The target is a head-tail adaptor protein, a type of protein that helps join the head of a bacteriophage to its tail. The site considered here spans a set of strands, the loops around them and the N-terminal segment, mixing polar and charged side chains with exposed hydrophobic ones.

The target sequence: MSAQLSEYKQGLYIQANVPNWPDQATFTGTVSIIDKRGATATDTRYTPNWVRPAQSVDEARAILLKYGIDVIEGRAQQGSDVNG

The starting antibody Fv, with VH and VL each numbered sequentially along its own chain: VH: QVQLQQSDAELVKPGASVKISCKASGYKLDDYRMHWVKQKPEQGLEWIGYIIPALDLGKYNEKFKGKATLTADKSSSTAYMQLNSLTSEDSAVYFCKMEQQNYWGQGTTLTVSS VL: DIVMTQSQKFMSTSLGNRVSVTCKASQNAGNQIAWFQQKPGQSPKTLIYSASKRVSGVPDRFTGSGSGTDFTLTINNVQSEDLAEYFCQQFLQTPETFGGGTKLEIK

Predicted starting complex, target first:
């Protein structure tokens, strides 16, 4: 599986979307929740509110993975705060 | 370093199919979605869809469902777009582009000639 | 679908001037807007993402602004290499859609 795509549960994936331009000092992003468990796969993007950006791509991806899990588990929603 | 190299221009007859390739280097194909965009001469850009290579999952503009099929081959780091039942309206330049970092391929010109 | 409209198809200016290219979304696109430059015979090149964030390596004379439905790409101190067509794109929802383009001519 790719560095940005995690299988959280069988057929349920979280993709951390972190733009990574050359010489970029801080990092933010979005998460996509991809659900292949039903008859039709769905792909839903969630954009958190970055109160503070991350200092690296890897940190941003980790924050987005946790946010994606929280969305799946009902602990977060579109626009919920995250901190880098 | 990141480079998207598309296959050469194609001249094809109406009714045929064509498969345009987009070879990715400088990153792992699986890490990013690959988008495909159509541009007719002197006209705007149309979004065709994207492929999520790690899942072999495509999402399409409704306008291109049945016309375009998007796939990826991870072992060759290559994304593909097949266009079916070609007509003169399919004559265009086709671009692949990498999501998030917005790298574009050089374009593949398709000419459908009766 | 979100329709992106660039009302000015052509713009003409002189070197050193300031020009603004506008783009209107048919419904709220938030800040999920990108701007592209395309020179004749070349592929598009991203200038601005998220409405106002300049891609690394893009000169600071290119500025993006706006949110919601009204977006602007401003080019200060226009240079000869800025002769190109400029497109906006929304990527908030699928299908992703592009404006019709604005061709910048330099007198």
């Amino acid at each position: 599986m790719s560095a940005q795509l995690s299988e959280y549960k069988q057929g349920l994936y979280i993709q951390a979307n972190v733009p990574n331009w050359p010489d970029q000092a801080t990092f933010t992003g979005t998460v996509s929740i991809i659900d292949k468990r039903g008859a039709t796969a769905t792909d839903t993007r969630y954009t958190p509110n970055w109160v503070r950006p991350a200092q690296s791509v890897d940190e941003a991806r980790a924050i987005l993975l946790k946010y994606g899990i929280d969305v799946i588990e009902g602990r977060a929603q579109q626009g919920s705060d995250v901190n880098g | 370093q990141v480079q998207l190299q598309q296959s050469d221009a194609e001249l094809v007859k109406p009714g045929a199919s064509v498969k345009i390739s987009c070879k990715a280097s400088g990153y792992k194909l699986d890490d990013y979605r690959m988008h495909w965009v159509k541009q007719k001469p002197e006209q705007g850009l149309e979004w065709i869809g994207y492929i999520i290579p790690a899942l072999d999952l495509g999402k399409y503009n409704e306008k291109f469902k049945g016309k375009a099929t998007l796939t990826a081959d991870k072992s060759s780091s290559t994304a593909y777009m097949q266009l079916n039942s070609l007509t003169s309206e399919d004559s265009a330049v086709y671009f692949c582009k990498m999501e998030q970092q917005n790298y574009w391929g050089q374009g593949t010109t398709l000419t459908v000639s009766s | 679908d979100i329709v992106m409209t660039q009302s000015q198809k052509f713009m003409s200016t002189s070197l050193g001037n300031r020009v603004s290219v506008t783009c209107k979304a048919s419904q709220n696109a938030g800040n999920q807007i990108a701007w592209f430059q395309q020179k004749p015979g070349q592929s598009p090149k991203t200038l601005i993402y998220s409405a106002s964030k300049r891609v690394s390596g893009v000169p600071d004379r290119f500025t993006g602004s706006g949110s919601g439905t009204d977006f602007t790409l401003t080019i200060n101190n226009v240079q000869s290499e800025d002769l190109a067509e400029y497109f906006c794109q929304q990527f908030l929802q699928t299908p992703e859609t592009f404006g019709g383009g604005t061709k910048l001519e330099i007198k």

Every structure and binding outcome described here was computed, and none was measured.

In the starting model, VH Asp30 and Asp31 hydrogen-bonded to the target's N-terminal segment. VH Arg33 and Glu99 formed salt bridges with target Asp43 and Arg45, respectively. CDR-H2 covered a hydrophobic patch of target Leu5, Tyr13 and Ile34, while both chains met target Trp21. This was the first working design, the running best against which each trial was compared.

Trial 1, VH Asp30Glu + VL Tyr49Thr, left predicted binding about the same. The longer glutamate kept the backbone hydrogen bond to target Ser2 and added packing there, while the small threonine nearly lost the tyrosine's contact with target Trp21. A gain may have offset a loss. Neither substitution was kept.

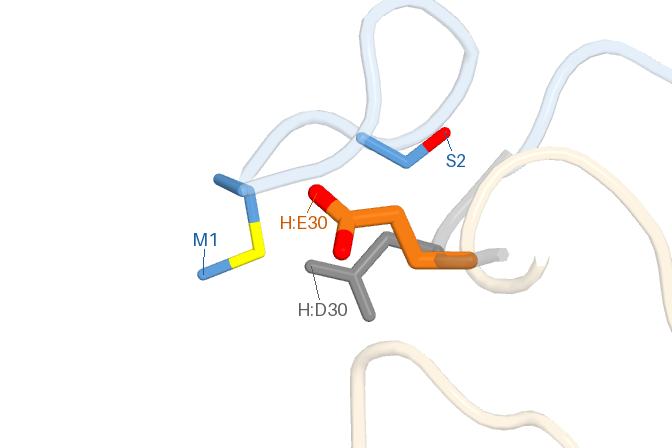
VH Asp30Glu beside target Met1 and Ser2, with the old side chain gray, the new one orange and target residues blue. Each close-up shows one of several predicted models, with close polar atoms joined by dashes; the text follows the consensus of the predictions, so the two can differ.

Trial 2, VH Leu55Ile + Leu57Tyr + Asn102Gln, was expected neither to help nor to hurt. VH Ile55 retained target Tyr13 and Ile34, lost Leu5 and made a backbone hydrogen bond to Lys36. VH Tyr57 reached beyond target Ala41 to Asp43, and VH Gln102 lay against target Trp21 as the asparagine had. The added contacts brought no net advantage, and the set was dropped.

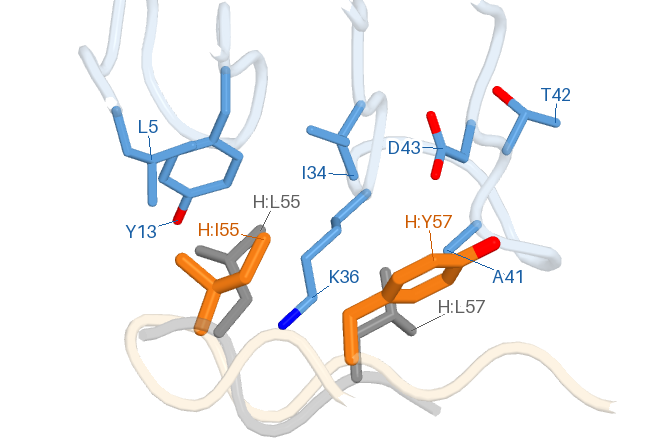
VH Leu55Ile + Leu57Tyr near target Leu5, Tyr13, Ile34, Lys36, Ala41 and Asp43.

Trial 3, VL Leu92Phe, was about as likely to bind as the working design, by the model. Neither side chain at this CDR-L3 position touched the target consistently, so the aromatic ring probably had nothing to work with. Leucine stayed.

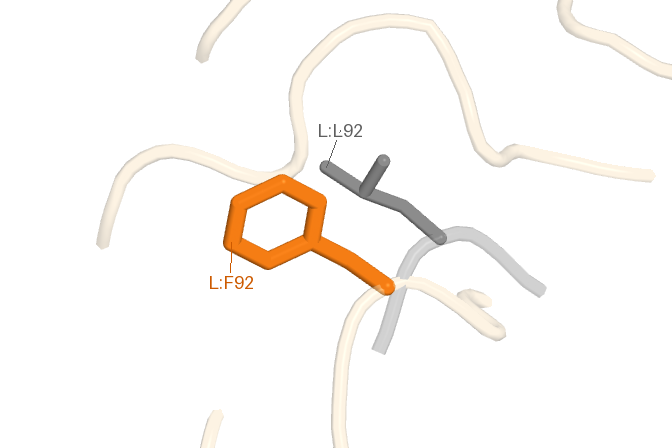
VL Leu92Phe, with no target residue close enough to be drawn.

Trial 4, VH Ile52Ser + Ala54Val, was predicted to bind far more weakly. VH Ile52 had packed against target Ile34, and VH Ala54 had grazed target Leu5. The variant could not be placed reliably, so its contacts are unknown. Serine may have removed useful hydrophobic cover, or valine may have crowded the loop.

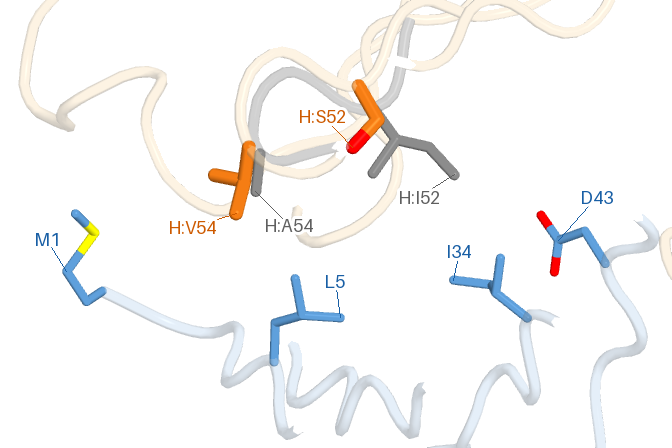
VH Ile52Ser + Ala54Val near target Met1, Leu5, Ile34 and Asp43.

Trial 5, VH Leu55Ile + Asn102Gln + VL Gly30Lys, was expected to help. VH Ile55 packed against target Met1, Leu5 and Tyr13, giving up the leucine's contact with Ile34 but adding a backbone hydrogen bond to Lys36. VH Gln102 stayed on target Trp21, and VL Lys30 brushed target Thr47 and Gln78, which glycine had not reached. Trial 2 shared the first two substitutions, so the lysine may have helped here, or VH Tyr57 may have masked a gain there. All three entered the working design.

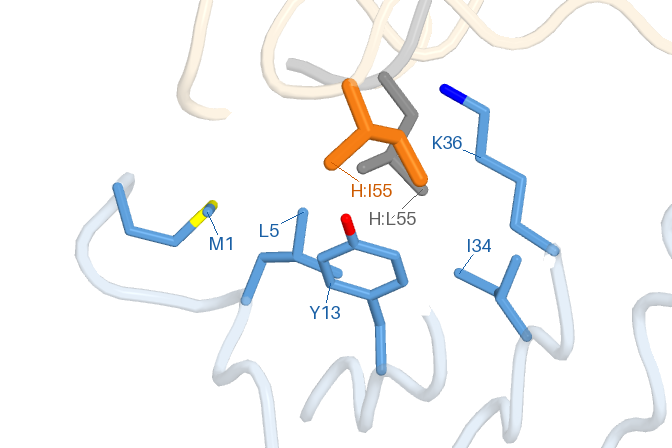
VH Leu55Ile among target Met1, Leu5, Tyr13, Ile34 and Lys36.

Trial 6, VH Asp31Pro + Asp56Ser + VL Phe91Leu, made little difference to predicted binding. Proline gave up the aspartate's contacts with target Ser2, Ala3 and Gln4 for a backbone hydrogen bond to Gln15. VH position 56 remained out of contact, and VL Leu91 preserved the backbone bond to target Arg45. New contacts elsewhere, including VH Tyr103 against target Trp21, may have compensated. None of these substitutions was retained.

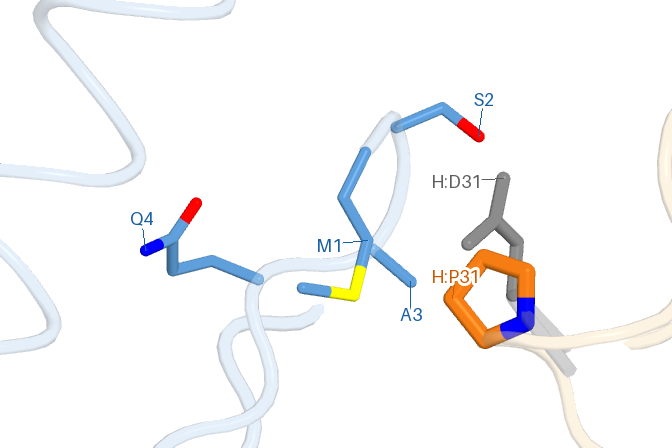
VH Asp31Pro beside target Met1, Ser2, Ala3 and Gln4.

Trial 7, VH Asp31Tyr + Ala54Met + Leu57Tyr, was much less likely to bind, by the model, and gave no dependable complex. The original residues had lain by the target's N-terminal segment and Ala41. All three replacements were larger, so crowding is plausible, although none can be singled out.

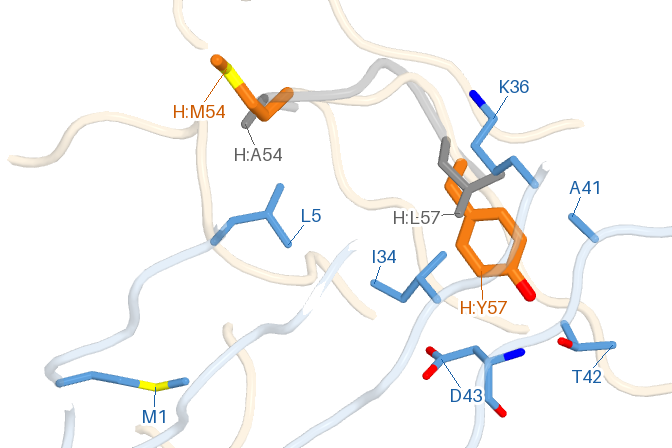
VH Ala54Met + Leu57Tyr near target Met1, Leu5, Ile34, Ala41 and Asp43.

Trial 8, VH Asp30Arg + Ile55Thr + Lys59Arg, was expected to hurt badly. VH Asp30 and Lys59 had only skimmed target Ser2 and Asp43, whereas VH Ile55 had rested on the hydrophobic patch. Making that residue smaller and more polar is a reasonable suspect, but the binding geometry was too uncertain to exclude the charge reversal or the bulkier arginine.

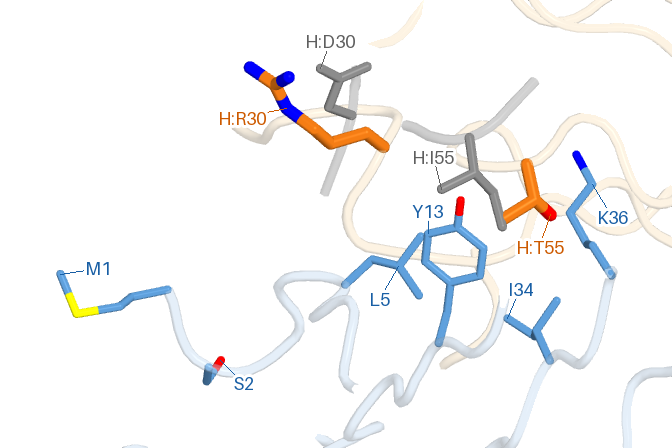
VH Asp30Arg + Ile55Thr near target Met1, Ser2, Leu5, Tyr13 and Ile34.

Trial 9, VH Arg33Asp, was predicted to bind much more weakly. The arginine had hydrogen-bonded to target Gln15 and Ser32 and paired with Asp43, and without it no convincing complex emerged. Aspartate is probably too short to bridge those partners, and it would bring negative charge toward another carboxylate. Because it came alone, this substitution accounts for the loss.

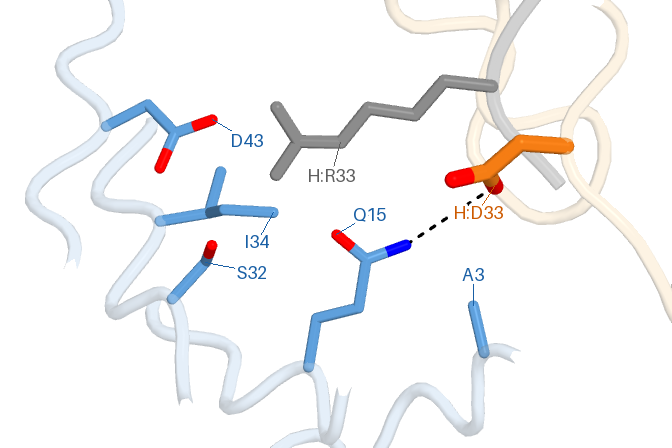
VH Arg33Asp near target Gln15, Ser32, Ile34 and Asp43.

Trial 10, VH Leu57Tyr + VL Val55Ile + Phe91Leu, was less likely to bind, by the model. VH Tyr57 spread from target Ala41 onto Ile34 and Asp43, VL Ile55 stayed against target Trp21, and VL Leu91 lost the backbone bond to target Arg45. Contacts with target Ala3 and Gln4 also disappeared, suggesting that the added bulk shifted the antibody. The working design stood.

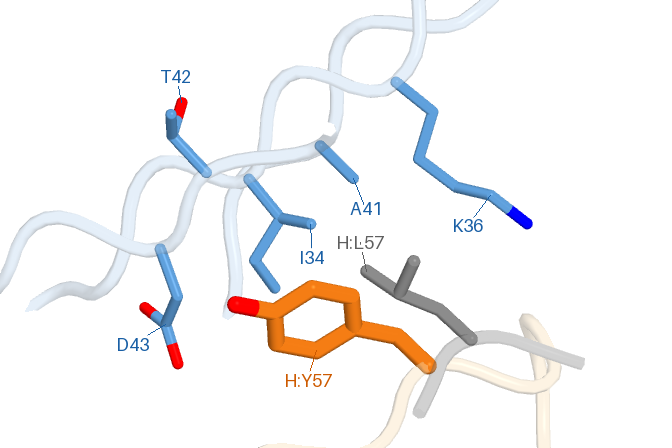
VH Leu57Tyr near target Ile34, Ala41 and Asp43.

Trial 11, VH Arg33Gln + Gln100Asn, was expected to hurt severely, and no reliable arrangement was found. Glutamine can donate hydrogen bonds but cannot replace the salt bridge to target Asp43. The same trial shortened VH Gln100, which had bonded to target Gln4, Asn17 and the Val18 backbone, so the blame could not be divided.

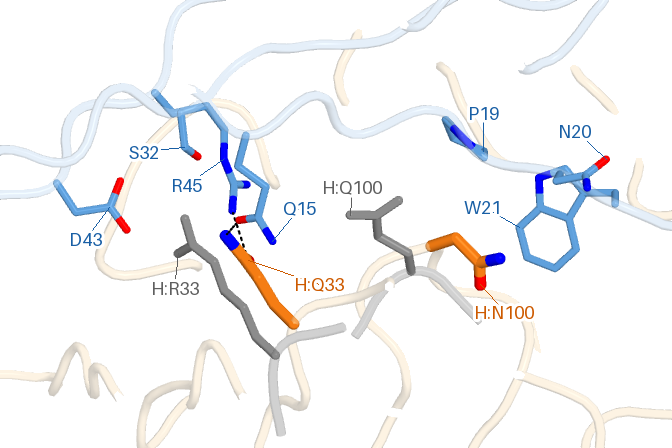
VH Arg33Gln + Gln100Asn near target Gln15, Asn20, Ser32, Asp43 and Arg45.

Trial 12, VH Arg33Gln + Gln101Thr, was far less likely to bind, by the model. VH Gln101 had bonded to the backbone of target Asn20, and where threonine would sit remained unresolved. Read with trials 9 and 11, this points to the missing arginine as the likely common cause.

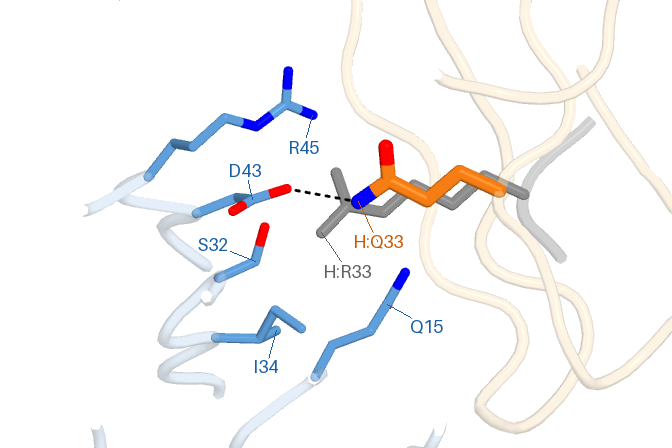
VH Arg33Gln near target Gln15, Ser32, Asp43 and Arg45.

Trial 13, VH Ile55Lys + Asp56Glu + VL Gln32Phe, was predicted to bind far more weakly and could not be positioned with confidence. VH Asp56 had made no lasting contact, and VL Gln32 had only brushed target Arg45. Lysine in place of VH Ile55 would put a charge on the hydrophobic patch, close to target Lys36. That fits trial 8, although neither trial isolated the position.

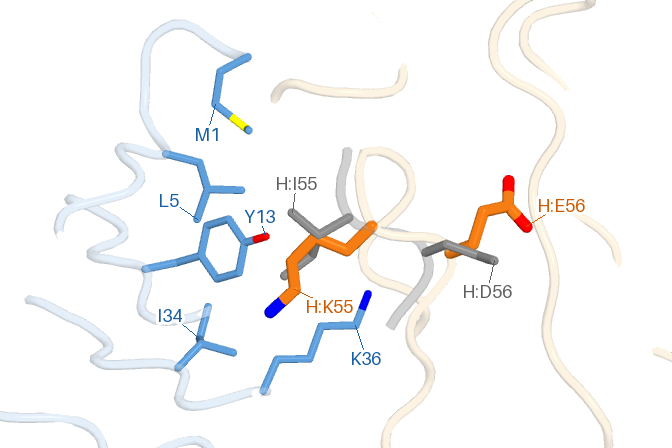
VH Ile55Lys + Asp56Glu, laid onto the earlier design's pose, near target Leu5, Tyr13, Ile34 and Lys36.

Trial 14, VL Val55Ala, was predicted to bind more tightly. Alanine still packed against target Trp21, and VL Thr46 and Ser56 now joined it, while VL Lys30 gained a hydrogen bond to target Gln78. The smaller side chain probably let the indole ring settle closer to VL, a reading consistent with the larger isoleucine bringing no evident benefit in trial 10. Alanine was carried forward.

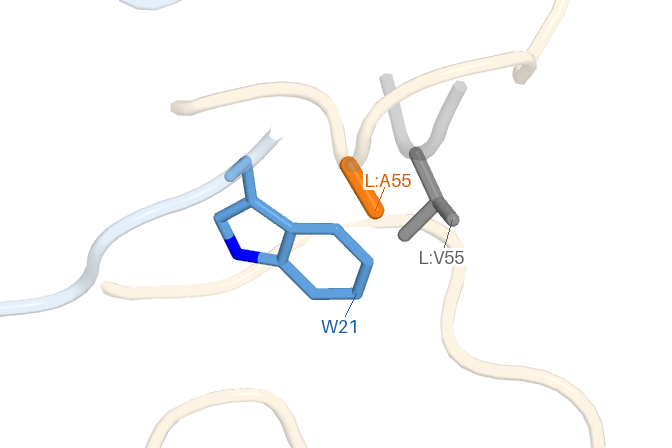
VL Val55Ala beside target Trp21.

Trial 15, VH Gln100Ser + VL Phe91Asn, was more likely to bind, by the model. Locally it lost contacts: serine abandoned the glutamine's bonds to target Asn17 and Val18, and asparagine gave up the backbone bond to target Arg45. However, VH Tyr32 took over bonding to the Val18 backbone, and VH Asp30 and Asp31 engaged target Ser2 more fully. Smaller side chains may have let CDR-H1 seat better, though the credit cannot be split. Both joined the working design.

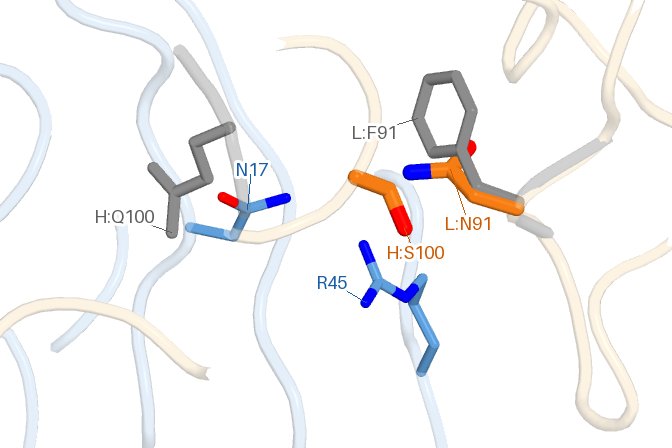
VH Gln100Ser + VL Phe91Asn near target Asn17 and Arg45, with the old binder laid onto the new pose.

Trial 16, VH Ile52Leu + Leu57Tyr + VL Leu92Phe, was expected to hurt greatly. VH Leu52 packed against target Gln15, which isoleucine had only grazed. VH Tyr57 again extended from target Ala41 to Ile34 and Asp43, and VL Phe92 firmed up a faint contact with target Thr47. Yet VH Asp30 and Asp31 lost bonds to target Ser2 and Ala3, so the new packing may have displaced CDR-H1. The set was discarded.

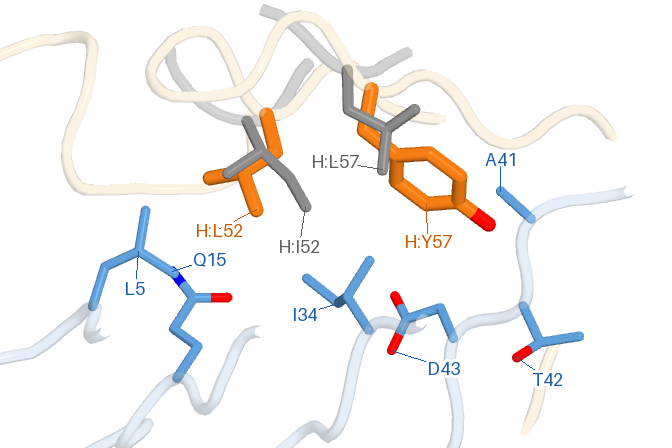
VH Ile52Leu + Leu57Tyr near target Leu5, Gln15, Ile34, Ala41 and Asp43.

Trial 17, VH Ala54Gly + Leu57Tyr + VL Leu92Phe, was predicted to bind much more weakly. Glycine lost alanine's slight contact with target Ser2, tyrosine spread as before, and VL Phe92 made a backbone hydrogen bond to target Arg45. Meanwhile, VH Gln102 let go of target Pro19 and Asn20. Tyrosine and phenylalanine were shared with trial 16, making them suspects, though neither was tested alone on this design.

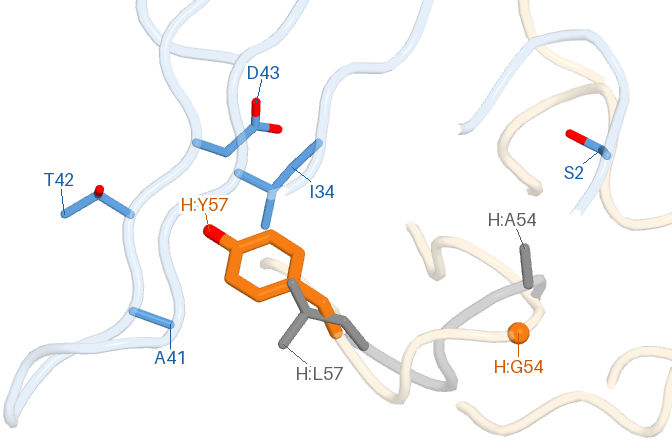
VH Ala54Gly + Leu57Tyr near target Ser2, Ile34, Ala41 and Asp43.

The best design overall came from trial 15 and carried VH Leu55Ile + Gln100Ser + Asn102Gln + VL Gly30Lys + Val55Ala + Phe91Asn. It was predicted to bind far more tightly than the start, with a confidently modelled interface.

Its sequence: VH: QVQLQQSDAELVKPGASVKISCKASGYKLDDYRMHWVKQKPEQGLEWIGYIIPAIDLGKYNEKFKGKATLTADKSSSTAYMQLNSLTSEDSAVYFCKMESQQYWGQGTTLTVSS VL: DIVMTQSQKFMSTSLGNRVSVTCKASQNAKNQIAWFQQKPGQSPKTLIYSASKRASGVPDRFTGSGSGTDFTLTINNVQSEDLAEYFCQQNLQTPETFGGGTKLEIK

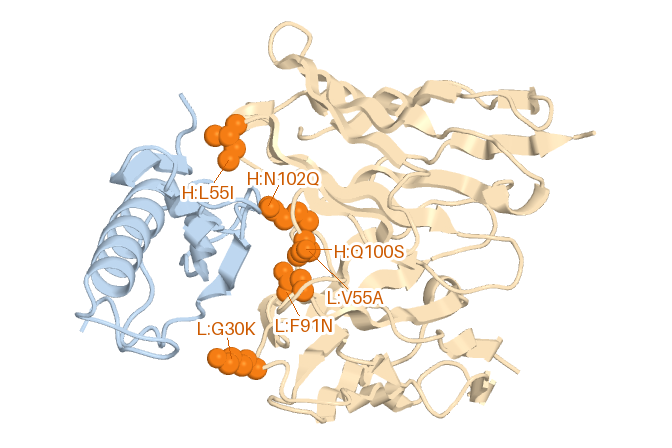
The final complex, with the target pale blue, the binder pale orange and side chains that differ from the start shown as orange spheres.

For this target, the predictions favor a long, positive side chain at VH 33, where arginine links target Gln15, Ser32 and Asp43. VH Tyr50 and Glu99, never varied, complete this polar center at target Asp43 and Arg45. Beside it, they favor moderately sized aliphatic residues, with isoleucine at VH 52 and 55 by the hydrophobic patch and leucine at VH 57 on target Ala41. VH Asp30, Asp31 and Tyr32 supply hydrogen bonds to the target's N-terminal segment, though some replacements at 30 and 31 were tolerated.

Target Trp21 appears to prefer a roomy pocket, with alanine at VL 55 surrounded by VL Thr46, Tyr49 and Ser56 and VH Gln102 and Tyr103. Small polar residues at VH 100 and VL 91 were favored as a pair. The predictions argue against removing the charge at VH 33 and, less conclusively, against polar residues at VH 52 or 55 and tyrosine at VH 57, whose extra contacts never accompanied an improvement.